Designing a nanobody against a UPF0102 protein

The target is UPF0102 protein GCM10011594_07620 from Actinomycetota, possibly just one domain of it: MTATTDELGRRGEDLAVGFLERQGLVVISRNWRCREGEIDVVATDGIDQVVFCEVKTRSGTGFGTPAESVTPDKRRRLRRLAQLYLSQHVDRWVRVRFDVVAVLCRPGVPPTVEHVRAAF

The starting binder is a 122-residue nanobody: QVQLQESGGGLVQAGGSLRLSCAASGNTSDLDQMGWYRQAPGKEREFVAGINGLGAKYYADSVKGRFTISRDNAKNTVYLQMNSLKPEDTAVYYCAVFLFTGGRGGGRDDYWGQGTQVTVSS

Backbone model:
């Protein structure tokens, strides 16, 4: 059965989280929301770095890079959301990094993950 | 690239105050996270205070209530007001900025000043 768009997004996010955890990150929040928007994934290295990750999931043979899909306006909003998250949920100084994880889920093919560290 | 220059250090008696300044120059359009670190002789560099682009301020436990960080965006300058100084505060104080350059190789550009000496005598 072909996954719906919502099911594809959930699968992609699950795959992205698993990938990030295999990279040694600890995921501390998923789909964090406030009045100004949402952050897909928040993770930490357990030491002094917090990673804010945008997850892009697709099922087709799209073109273009994951970093190019995050517009300058989206980058500004994500940075603003990250600062709000830190002020509310992190009581110590941390280094901040913004990543993009692109997940390609094609029917009949093992999914692939492309991770762009410090994408913006 | 960003260049950072600290100033305002010196010798002061315990209980006294100093105000450090860190002026940023060069390509400063991405200065979101600026902070102060310090390193005493024979010890590792440690975090002192930081400020983000929305003005949220963070302090090491050892300086809370005594130090205040602030920023003047018009001058691209961050300040550290240090009150009730103790001999344990003696260190070289460094200003830092953390920027991320992005891409598949994913990098982070850490910019540090050359440091300013703070010496607190008993």
């Amino acid at each position: 059965m072909t996954a719906t768009t919502d099911e594809l997004g959930r699968r992609g996010e699950d795959l992205a989280v698993g990938f990030l955890e295999r990279q040694g990150l600890v995921v501390i929040s998923r789909n964090w929301r406030c009045r100004e928007g949402e952050i897909d994934v928040v993770a930490t290295d357990g030491i002094d770095q917090v990673v804010f990750c945008e997850v892009k999931t697709r099922s087709g043979t799209g073109f273009g890079t994951p970093a190019e899909s995050v517009t300058p306006d989206k980058r500004r909003r994500l940075r603003r959301l990250a600062q709000l998250y830190l002020s509310q949920h992190v009581d110590r100084w941390v280094r901040v990094r913004f990543d993009v994880v692109a997940v390609l889920c094609r029917p009949g093919v093992p999914p692939t993950v492309e991770h762009v560290r410090a994408a913006f | 690239q960003v260049q950072l220059q600290e100033s305002g250090g010196g010798l002061v008696q315990a209980g006294g105050s100093l105000r450090l300044s860190c002026a940023a120059s060069g390509n400063t359009s991405d200065l979101d996270q600026m902070g102060w670190y310090r390193q005493a002789p024979g010890k590792e560099r440690e975090f002192v205070a930081g400020i983000n682009g929305l003005g949220a301020k963070y302090y090491a436990d050892s300086v809370k209530g005594r130090f205040t960080i602030s920023r003047d965006n018009a001058k691209n300058t961050v300040y550290l007001q240090m009150n009730s100084l103790k001999p344990e505060d003696t260190a070289v104080y460094y200003c830092a900025v953390f920027l991320f350059t992005g891409g598949r190789g994913g990098g982070r550009d850490d910019y540090w000043g050359q440091g300013t000496q703070v010496t607190v005598s008993s």

The site spans a target helix carrying Arg79, Gln83 and Leu86, a loop containing Trp93, a strand beginning at Arg95, and the tail ending at Phe120. At the start, the binder's Gln33, Tyr37, Phe47, Tyr58 and Phe98 gather around the target's Trp93, while its Asp32 and Asp110 form salt bridges with the target's Arg79 and Arg95. Residues are numbered sequentially along each chain, not by an antibody scheme. All structures and binding effects here are computed, not measured in a laboratory.

1. As far as predicted binding goes, Asn52→Lys/Phe98→Tyr/Arg104→Lys is detrimental. In the starting binder, Asn52 of CDR2 grazes the target's Gln83 and Trp93. In CDR3, Phe98 rests against the target's Trp93 and Arg95, and Arg104 has no lasting partner. The variant cannot be placed reliably. Lysine at 52 may sit poorly beside an arginine-rich site, but any of the mutations could be responsible.

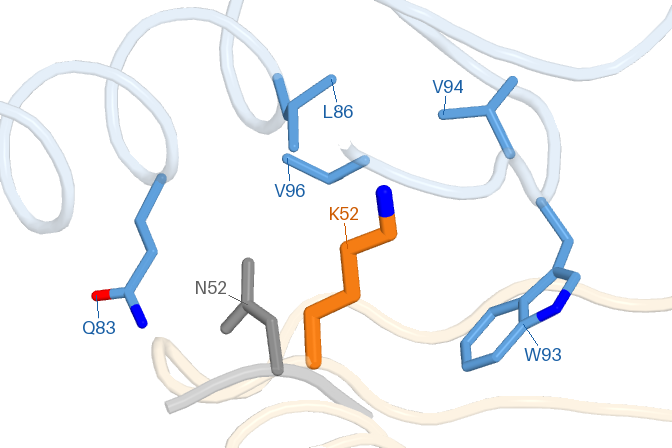
Asn52→Lys, with the old side chain in gray, the new one in orange, and target residues including Gln83, Leu86 and Trp93 in blue. The close-ups each come from a single predicted structure, whose polar contacts are dashed; the text counts only contacts that most of the models share.

2. Introduced into the starting design, Asn52→Asp/Tyr58→Lys produces a loss in predicted binding. The binder's Tyr58, in CDR2, lies against the target's Arg92 and Trp93, and the variant has no dependable pose. Lysine plausibly hurts by replacing an aromatic ring with a positive charge near an arginine, though burying an aspartate at 52 could also be costly.

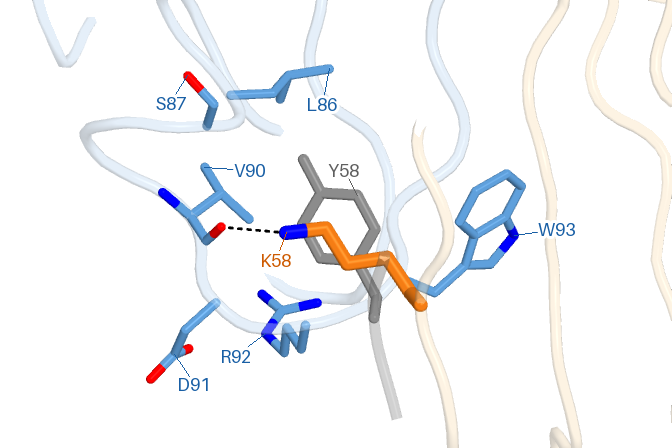
Tyr58→Lys beside the target's Asp91, Arg92 and Trp93.

3. The Ile51→Pro/Gly53→Leu mutant is expected to bind less avidly than the starting design. These CDR2 residues only brush the target, Ile51 at Trp93 and Gly53 at Gln83, yet the variant finds no convincing fit. Such light contacts explain little. Proline, which restricts the backbone and removes a hydrogen-bond donor, may distort the base of the loop.

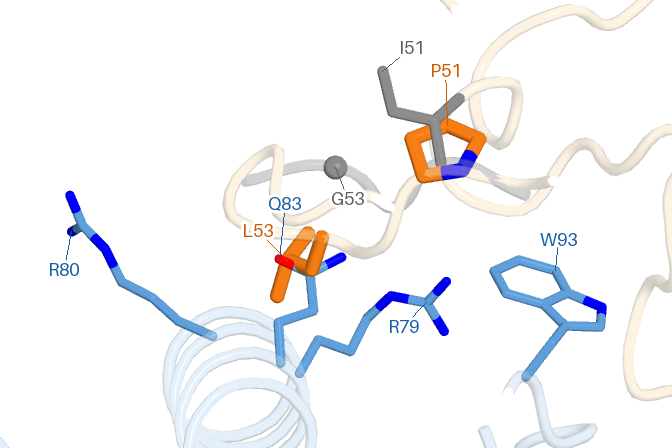
Ile51→Pro/Gly53→Leu laid onto the earlier pose, near the target's Gln83 and Trp93.

4. Leu31→Asp appears to have no real effect on modelled binding. This CDR1 leucine has no regular contact, and the aspartate just reaches the target's Arg79 without forming a salt bridge. The binder's Gln33 picks up contact with the target's Arg95, while its Arg108 gives that up. Merely bringing an opposite charge nearby seems insufficient, and the starting design stays.

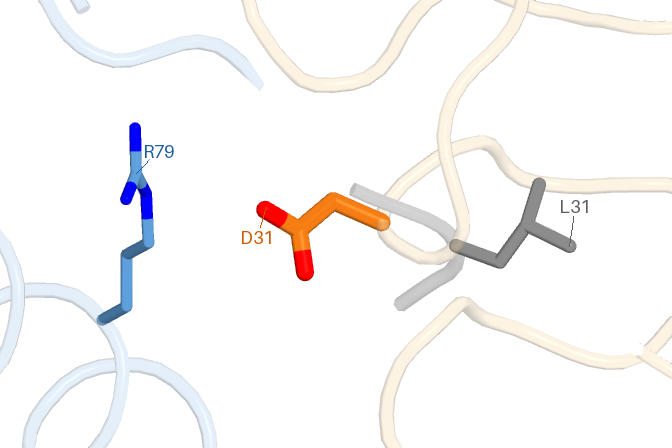
Leu31→Asp near the target's Arg79.

5. For predicted binding, Gly53→Gln/Lys57→Thr is strongly beneficial. Where Gly53 only skimmed the target's Gln83, the new glutamine nestles against it. The binder's Asp32 adds a backbone hydrogen bond with Gln83, its Phe100 also meets that residue, and its Tyr58 reaches the target's Asp91. Position 57 stays clear of the target either way. A snugger fit around Gln83 is one explanation, but shedding a positive charge near this basic surface may help too. Both mutations are carried forward.

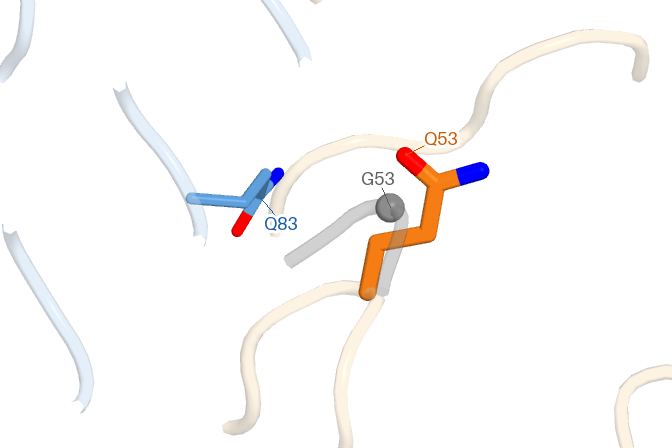
Gly53→Gln against the target's Gln83.

6. Added to the best design so far, Phe98→Val/Gly107→Leu/Arg108→Tyr produces a large loss in computed binding. In the binder's CDR3, valine keeps Phe98's contact with the target's Trp93 but not with Arg95. Leu107 loses the glycine's faint touch on the target's Ala118. Tyr108 relieves the like-charge encounter between Arg108 and the target's Arg95, but gives up their packing. Lost contacts or a reshaped loop could be the cause.

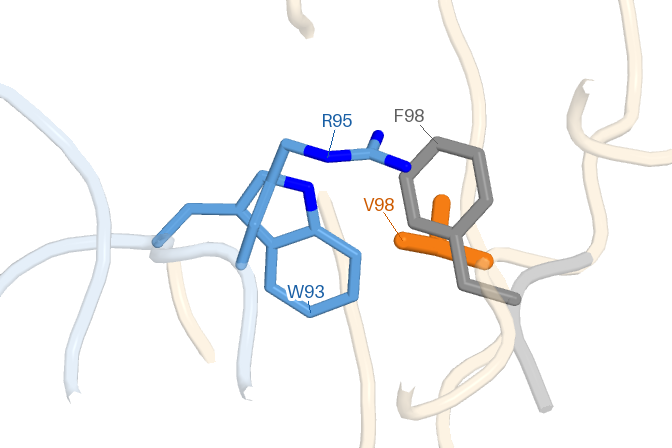
Phe98→Val beside the target's Trp93 and Arg95.

7. The Phe100→Leu mutant should, by prediction, bind far less avidly than the best design so far. In that design, this CDR3 ring sits between helix and strand, touching the target's Arg79, Ala82, Gln83, Val96 and Phe98. With leucine, no reliable complex emerges. Because this is a lone mutation, it suggests that hydrophobicity is not enough here and that the ring's size or flat shape matters.

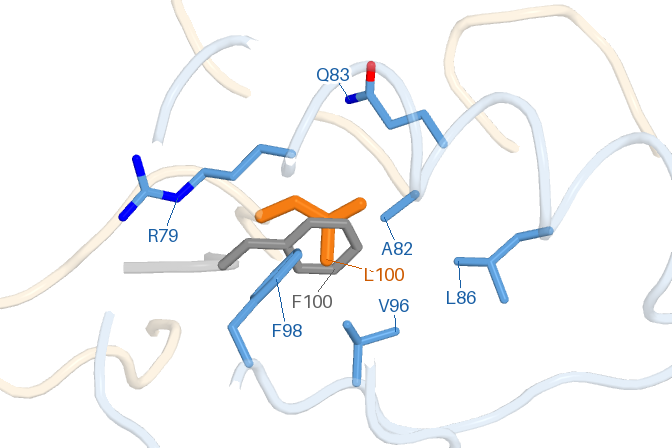
Phe100→Leu among the target's Arg79, Ala82, Gln83, Val96 and Phe98.

8. Phe100→Leu/Gly103→Phe appears to impair modelled binding severely. The binder's Gly103, also in CDR3, makes glancing contact with the target's Phe120, so a ring there could in principle find an aromatic partner. The pose is again uncertain, however. Leu100 is damaging enough alone, so all we learn about Phe103 is that it offers no rescue.

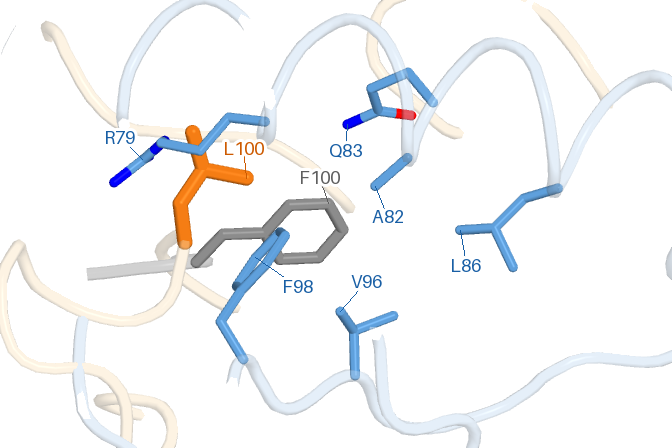
Phe100→Leu in this variant, laid onto the earlier pose by the target's Ala82, Gln83, Val96 and Phe98.

9. In terms of predicted binding, Phe98→Thr/Gly106→Met is highly detrimental. The mutations remove the binder ring that meets the target's Trp93 and Arg95, and add bulk where CDR3 passes lightly over the target's Arg117 and Ala118. The variant does not dock convincingly. The loop may need glycine's small size or flexibility at 106, but the two effects cannot be separated.

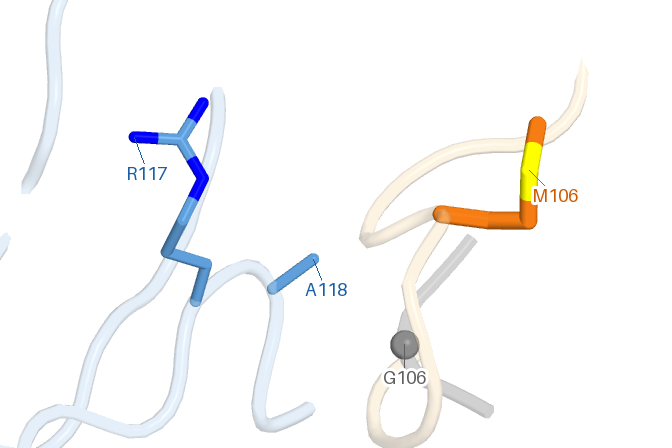
Gly106→Met laid onto the earlier pose, next to the target's Arg117 and Ala118.

10. Introduced into the best design so far, Asn52→Leu produces a gain in predicted binding. The asparagine only grazed the target's Gln83, Leu86 and Trp93, whereas leucine settles against Leu86. A nonpolar side chain probably suits this greasy patch, which would also fit the earlier setbacks with lysine and aspartate. The gain comes even though the binder's Gln53 stops packing with the target's Gln83, and its Arg108 moves away from the target's Arg95. Leu52 is kept.

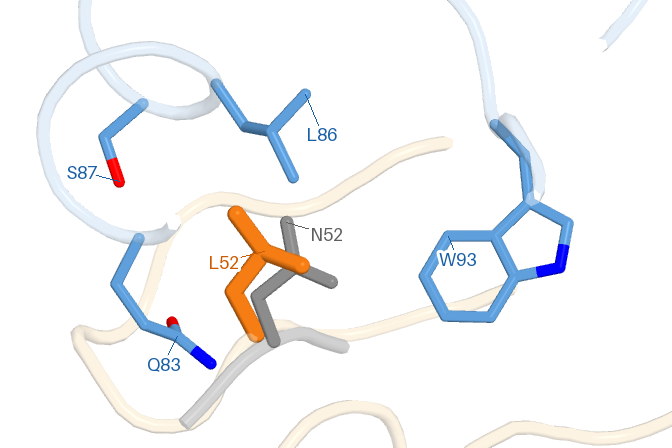
Asn52→Leu facing the target's Gln83, Leu86 and Trp93.

11. The Phe98→Ser/Asp110→Thr mutant is predicted to bind about as well as the best design so far. Neither new CDR3 residue engages the target, so the ring's contacts with the target's Trp93 and Arg95 disappear, along with the salt bridge to Arg95. The binder's Leu52 now reaches Trp93, perhaps compensating. In this background the ring at 98 looks dispensable, which cautions against blaming its loss for earlier setbacks. Neither mutation is kept.

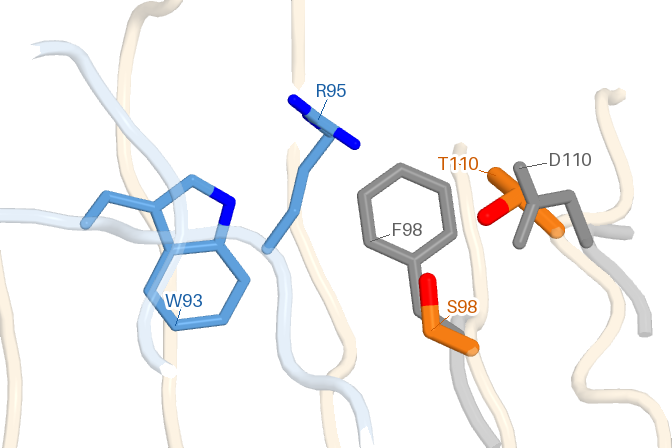
Phe98→Ser/Asp110→Thr near the target's Trp93 and Arg95.

12. Asp30→Gly/Ile51→Leu/Leu52→Thr appears to impair computed binding badly. In the best design so far, Asp30 of CDR1 forms a salt bridge with the target's Arg79, Ile51 brushes the target's Trp93, and Leu52 covers the target's Leu86. The variant yields no trustworthy pose. Glycine cannot make the bridge, and threonine is shorter and more polar than leucine, so there are at least two plausible causes.

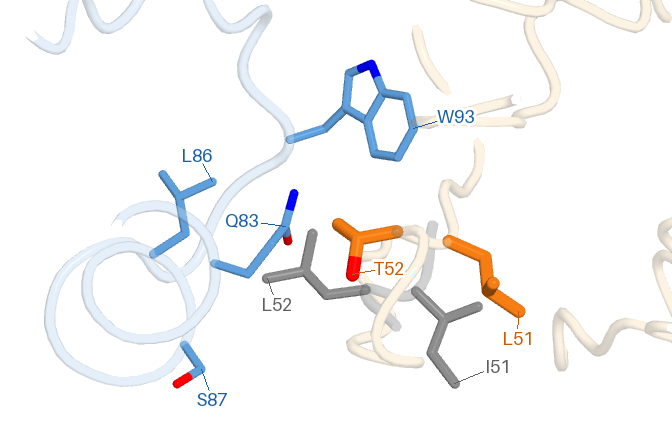
Ile51→Leu/Leu52→Thr near the target's Gln83, Leu86 and Trp93.

13. As far as predicted binding goes, Asp30→Glu/Ile51→Asn/Phe100→Asn is very detrimental. The binder's Glu30 preserves the bridge to the target's Arg79, and Asn51 still grazes the target's Trp93. Asn100, however, abandons the ring's broad seat between helix and strand for the target's Phe120. The binder's Gly103 and Gly106 gain backbone hydrogen bonds with the target's Ala119 and Arg117, while its Asp32, Leu54 and Ala56 lose contacts along the helix. Given variant 7, the missing ring is the likeliest cause.

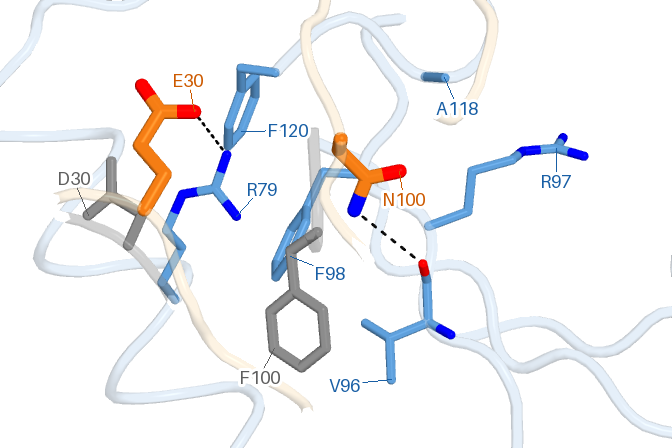
Asp30→Glu/Phe100→Asn, with the old binder laid onto the new pose, near the target's Arg79, Val96, Phe98 and Phe120.

14. Placed in the best design so far, Asp110→Glu produces no net change in predicted binding. The longer acid keeps the salt bridge with the target's Arg95, and the binder's Arg104 gains contact with the target's Ala119. A flexible arginine can presumably accommodate either length. Asp110 stays.

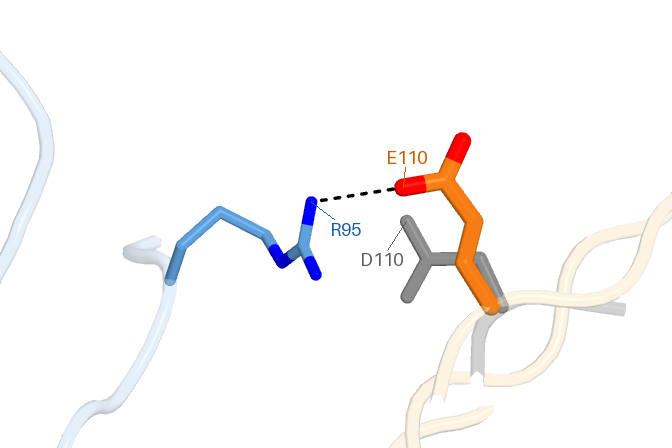
Asp110→Glu opposite the target's Arg95.

15. The Asp30→Gly/Leu54→Trp mutant is expected to bind much less avidly than the best design so far. Leu54, in CDR2, lies along the target's Gln83 and Leu84 and makes a backbone hydrogen bond to Gln83. The variant has no credible placement. Tryptophan may be too bulky against the helix, but as in variant 12, the binder's Asp30 bridge to the target's Arg79 is also removed.

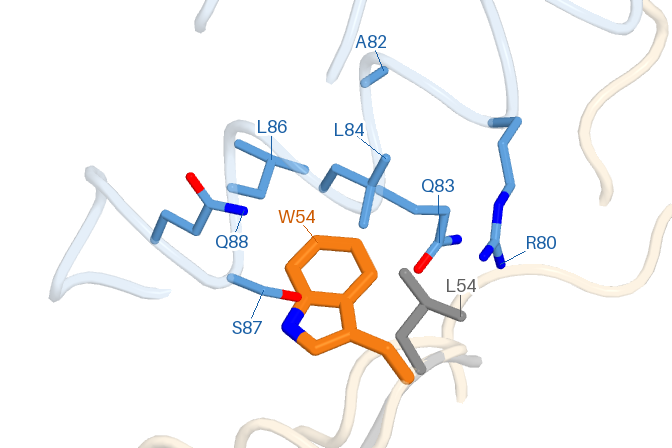
Leu54→Trp laid onto the earlier pose, along the target's Arg80, Gln83, Leu84 and Ser87.

16. Asp32→Thr/Leu52→Ser appears to weaken modelled binding sharply. The binder's Asp32, in CDR1, both pairs with the target's Arg79 and hydrogen-bonds to its Gln83. Threonine lacks the charge, and serine offers little nonpolar surface to the target's Leu86. No clear binding arrangement survives, and either loss might account for that.

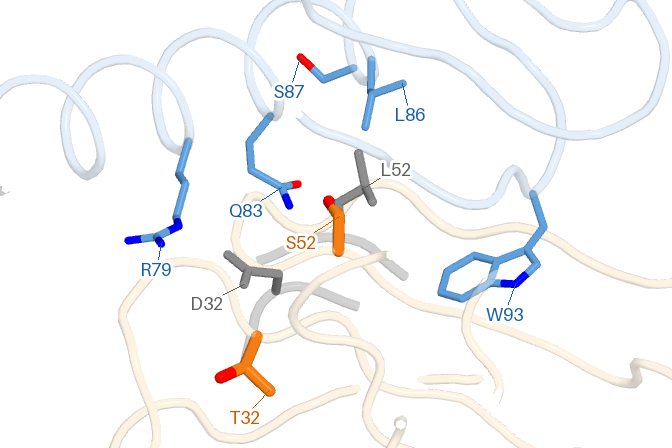
Asp32→Thr/Leu52→Ser facing the target's Arg79, Gln83 and Leu86.

17. For predicted binding, Gly35→Ser/Leu54→Ile/Phe98→Pro is beneficial. At the end of CDR1, serine reaches the target's Trp93, which glycine did not. Ile54 retains leucine's contacts with the target's Gln83 and Leu84, while Pro98 gives up the ring's contacts with Trp93 and Arg95. The binder's Ser29 gains a backbone hydrogen bond to the target's Arg79, and its Asp32 and Leu52 press against Gln83. Hydrogen bonds lapse from the binder's Tyr37 to Trp93, from its Tyr58 to the target's Val90, and, through the backbone, between Asp32 and Gln83. The binder may be reseating more favorably, though no one mutation can be credited. All three are kept.

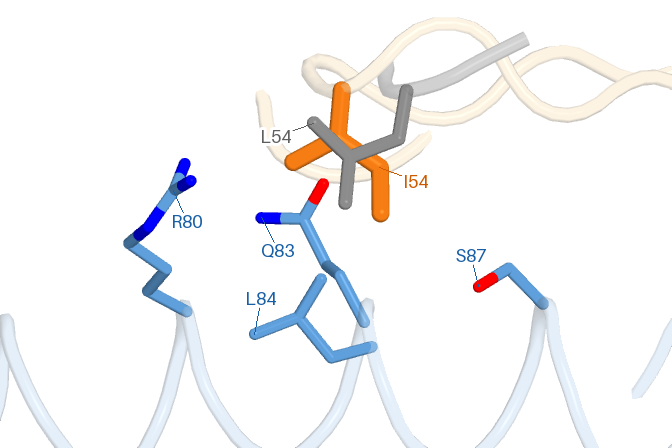
Leu54→Ile along the target's Gln83 and Leu84.

Variant 17 is the best design overall, with a confidently modelled interface and far better predicted binding than the start. It carries Gly35→Ser/Asn52→Leu/Gly53→Gln/Leu54→Ile/Lys57→Thr/Phe98→Pro: QVQLQESGGGLVQAGGSLRLSCAASGNTSDLDQMSWYRQAPGKEREFVAGILQIGATYYADSVKGRFTISRDNAKNTVYLQMNSLKPEDTAVYYCAVPLFTGGRGGGRDDYWGQGTQVTVSS

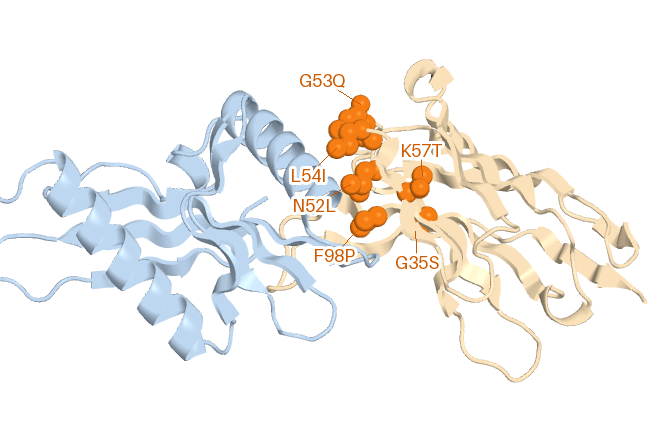
The final complex, with the target in pale blue, the binder in pale orange, and side chains that differ from the start as orange spheres.

So what does this target want? The predictions favor a binder that fits closely along the helix while surrounding Trp93. The clearest single gain is leucine at binder position 52, which ends up against the target's Gln83, Leu86 and Trp93. The binder's Gln53 and a medium-sized hydrophobic residue at 54 hold the target's Gln83, while its Gln33, Ser35, Phe47 and Tyr58 flank Trp93. Acidic residues at binder positions 30 and 32 complement the target's Arg79, although neither was changed alone.

The predictions also favor phenylalanine at binder position 100. In the final model it shifts to the target's Ala119 and Phe120, so its value may not depend on one particular pocket. Position 98 can do without a ring, and the salt bridge from 110 seems negotiable. Avoid replacing Phe100 with a smaller residue. On less direct evidence, from combined mutations, also avoid charged or small polar residues at 52, loss of the CDR1 acids, proline at 51, tryptophan at 54, lysine at 58, and bulky replacements for the CDR3 glycines at 106 and 107.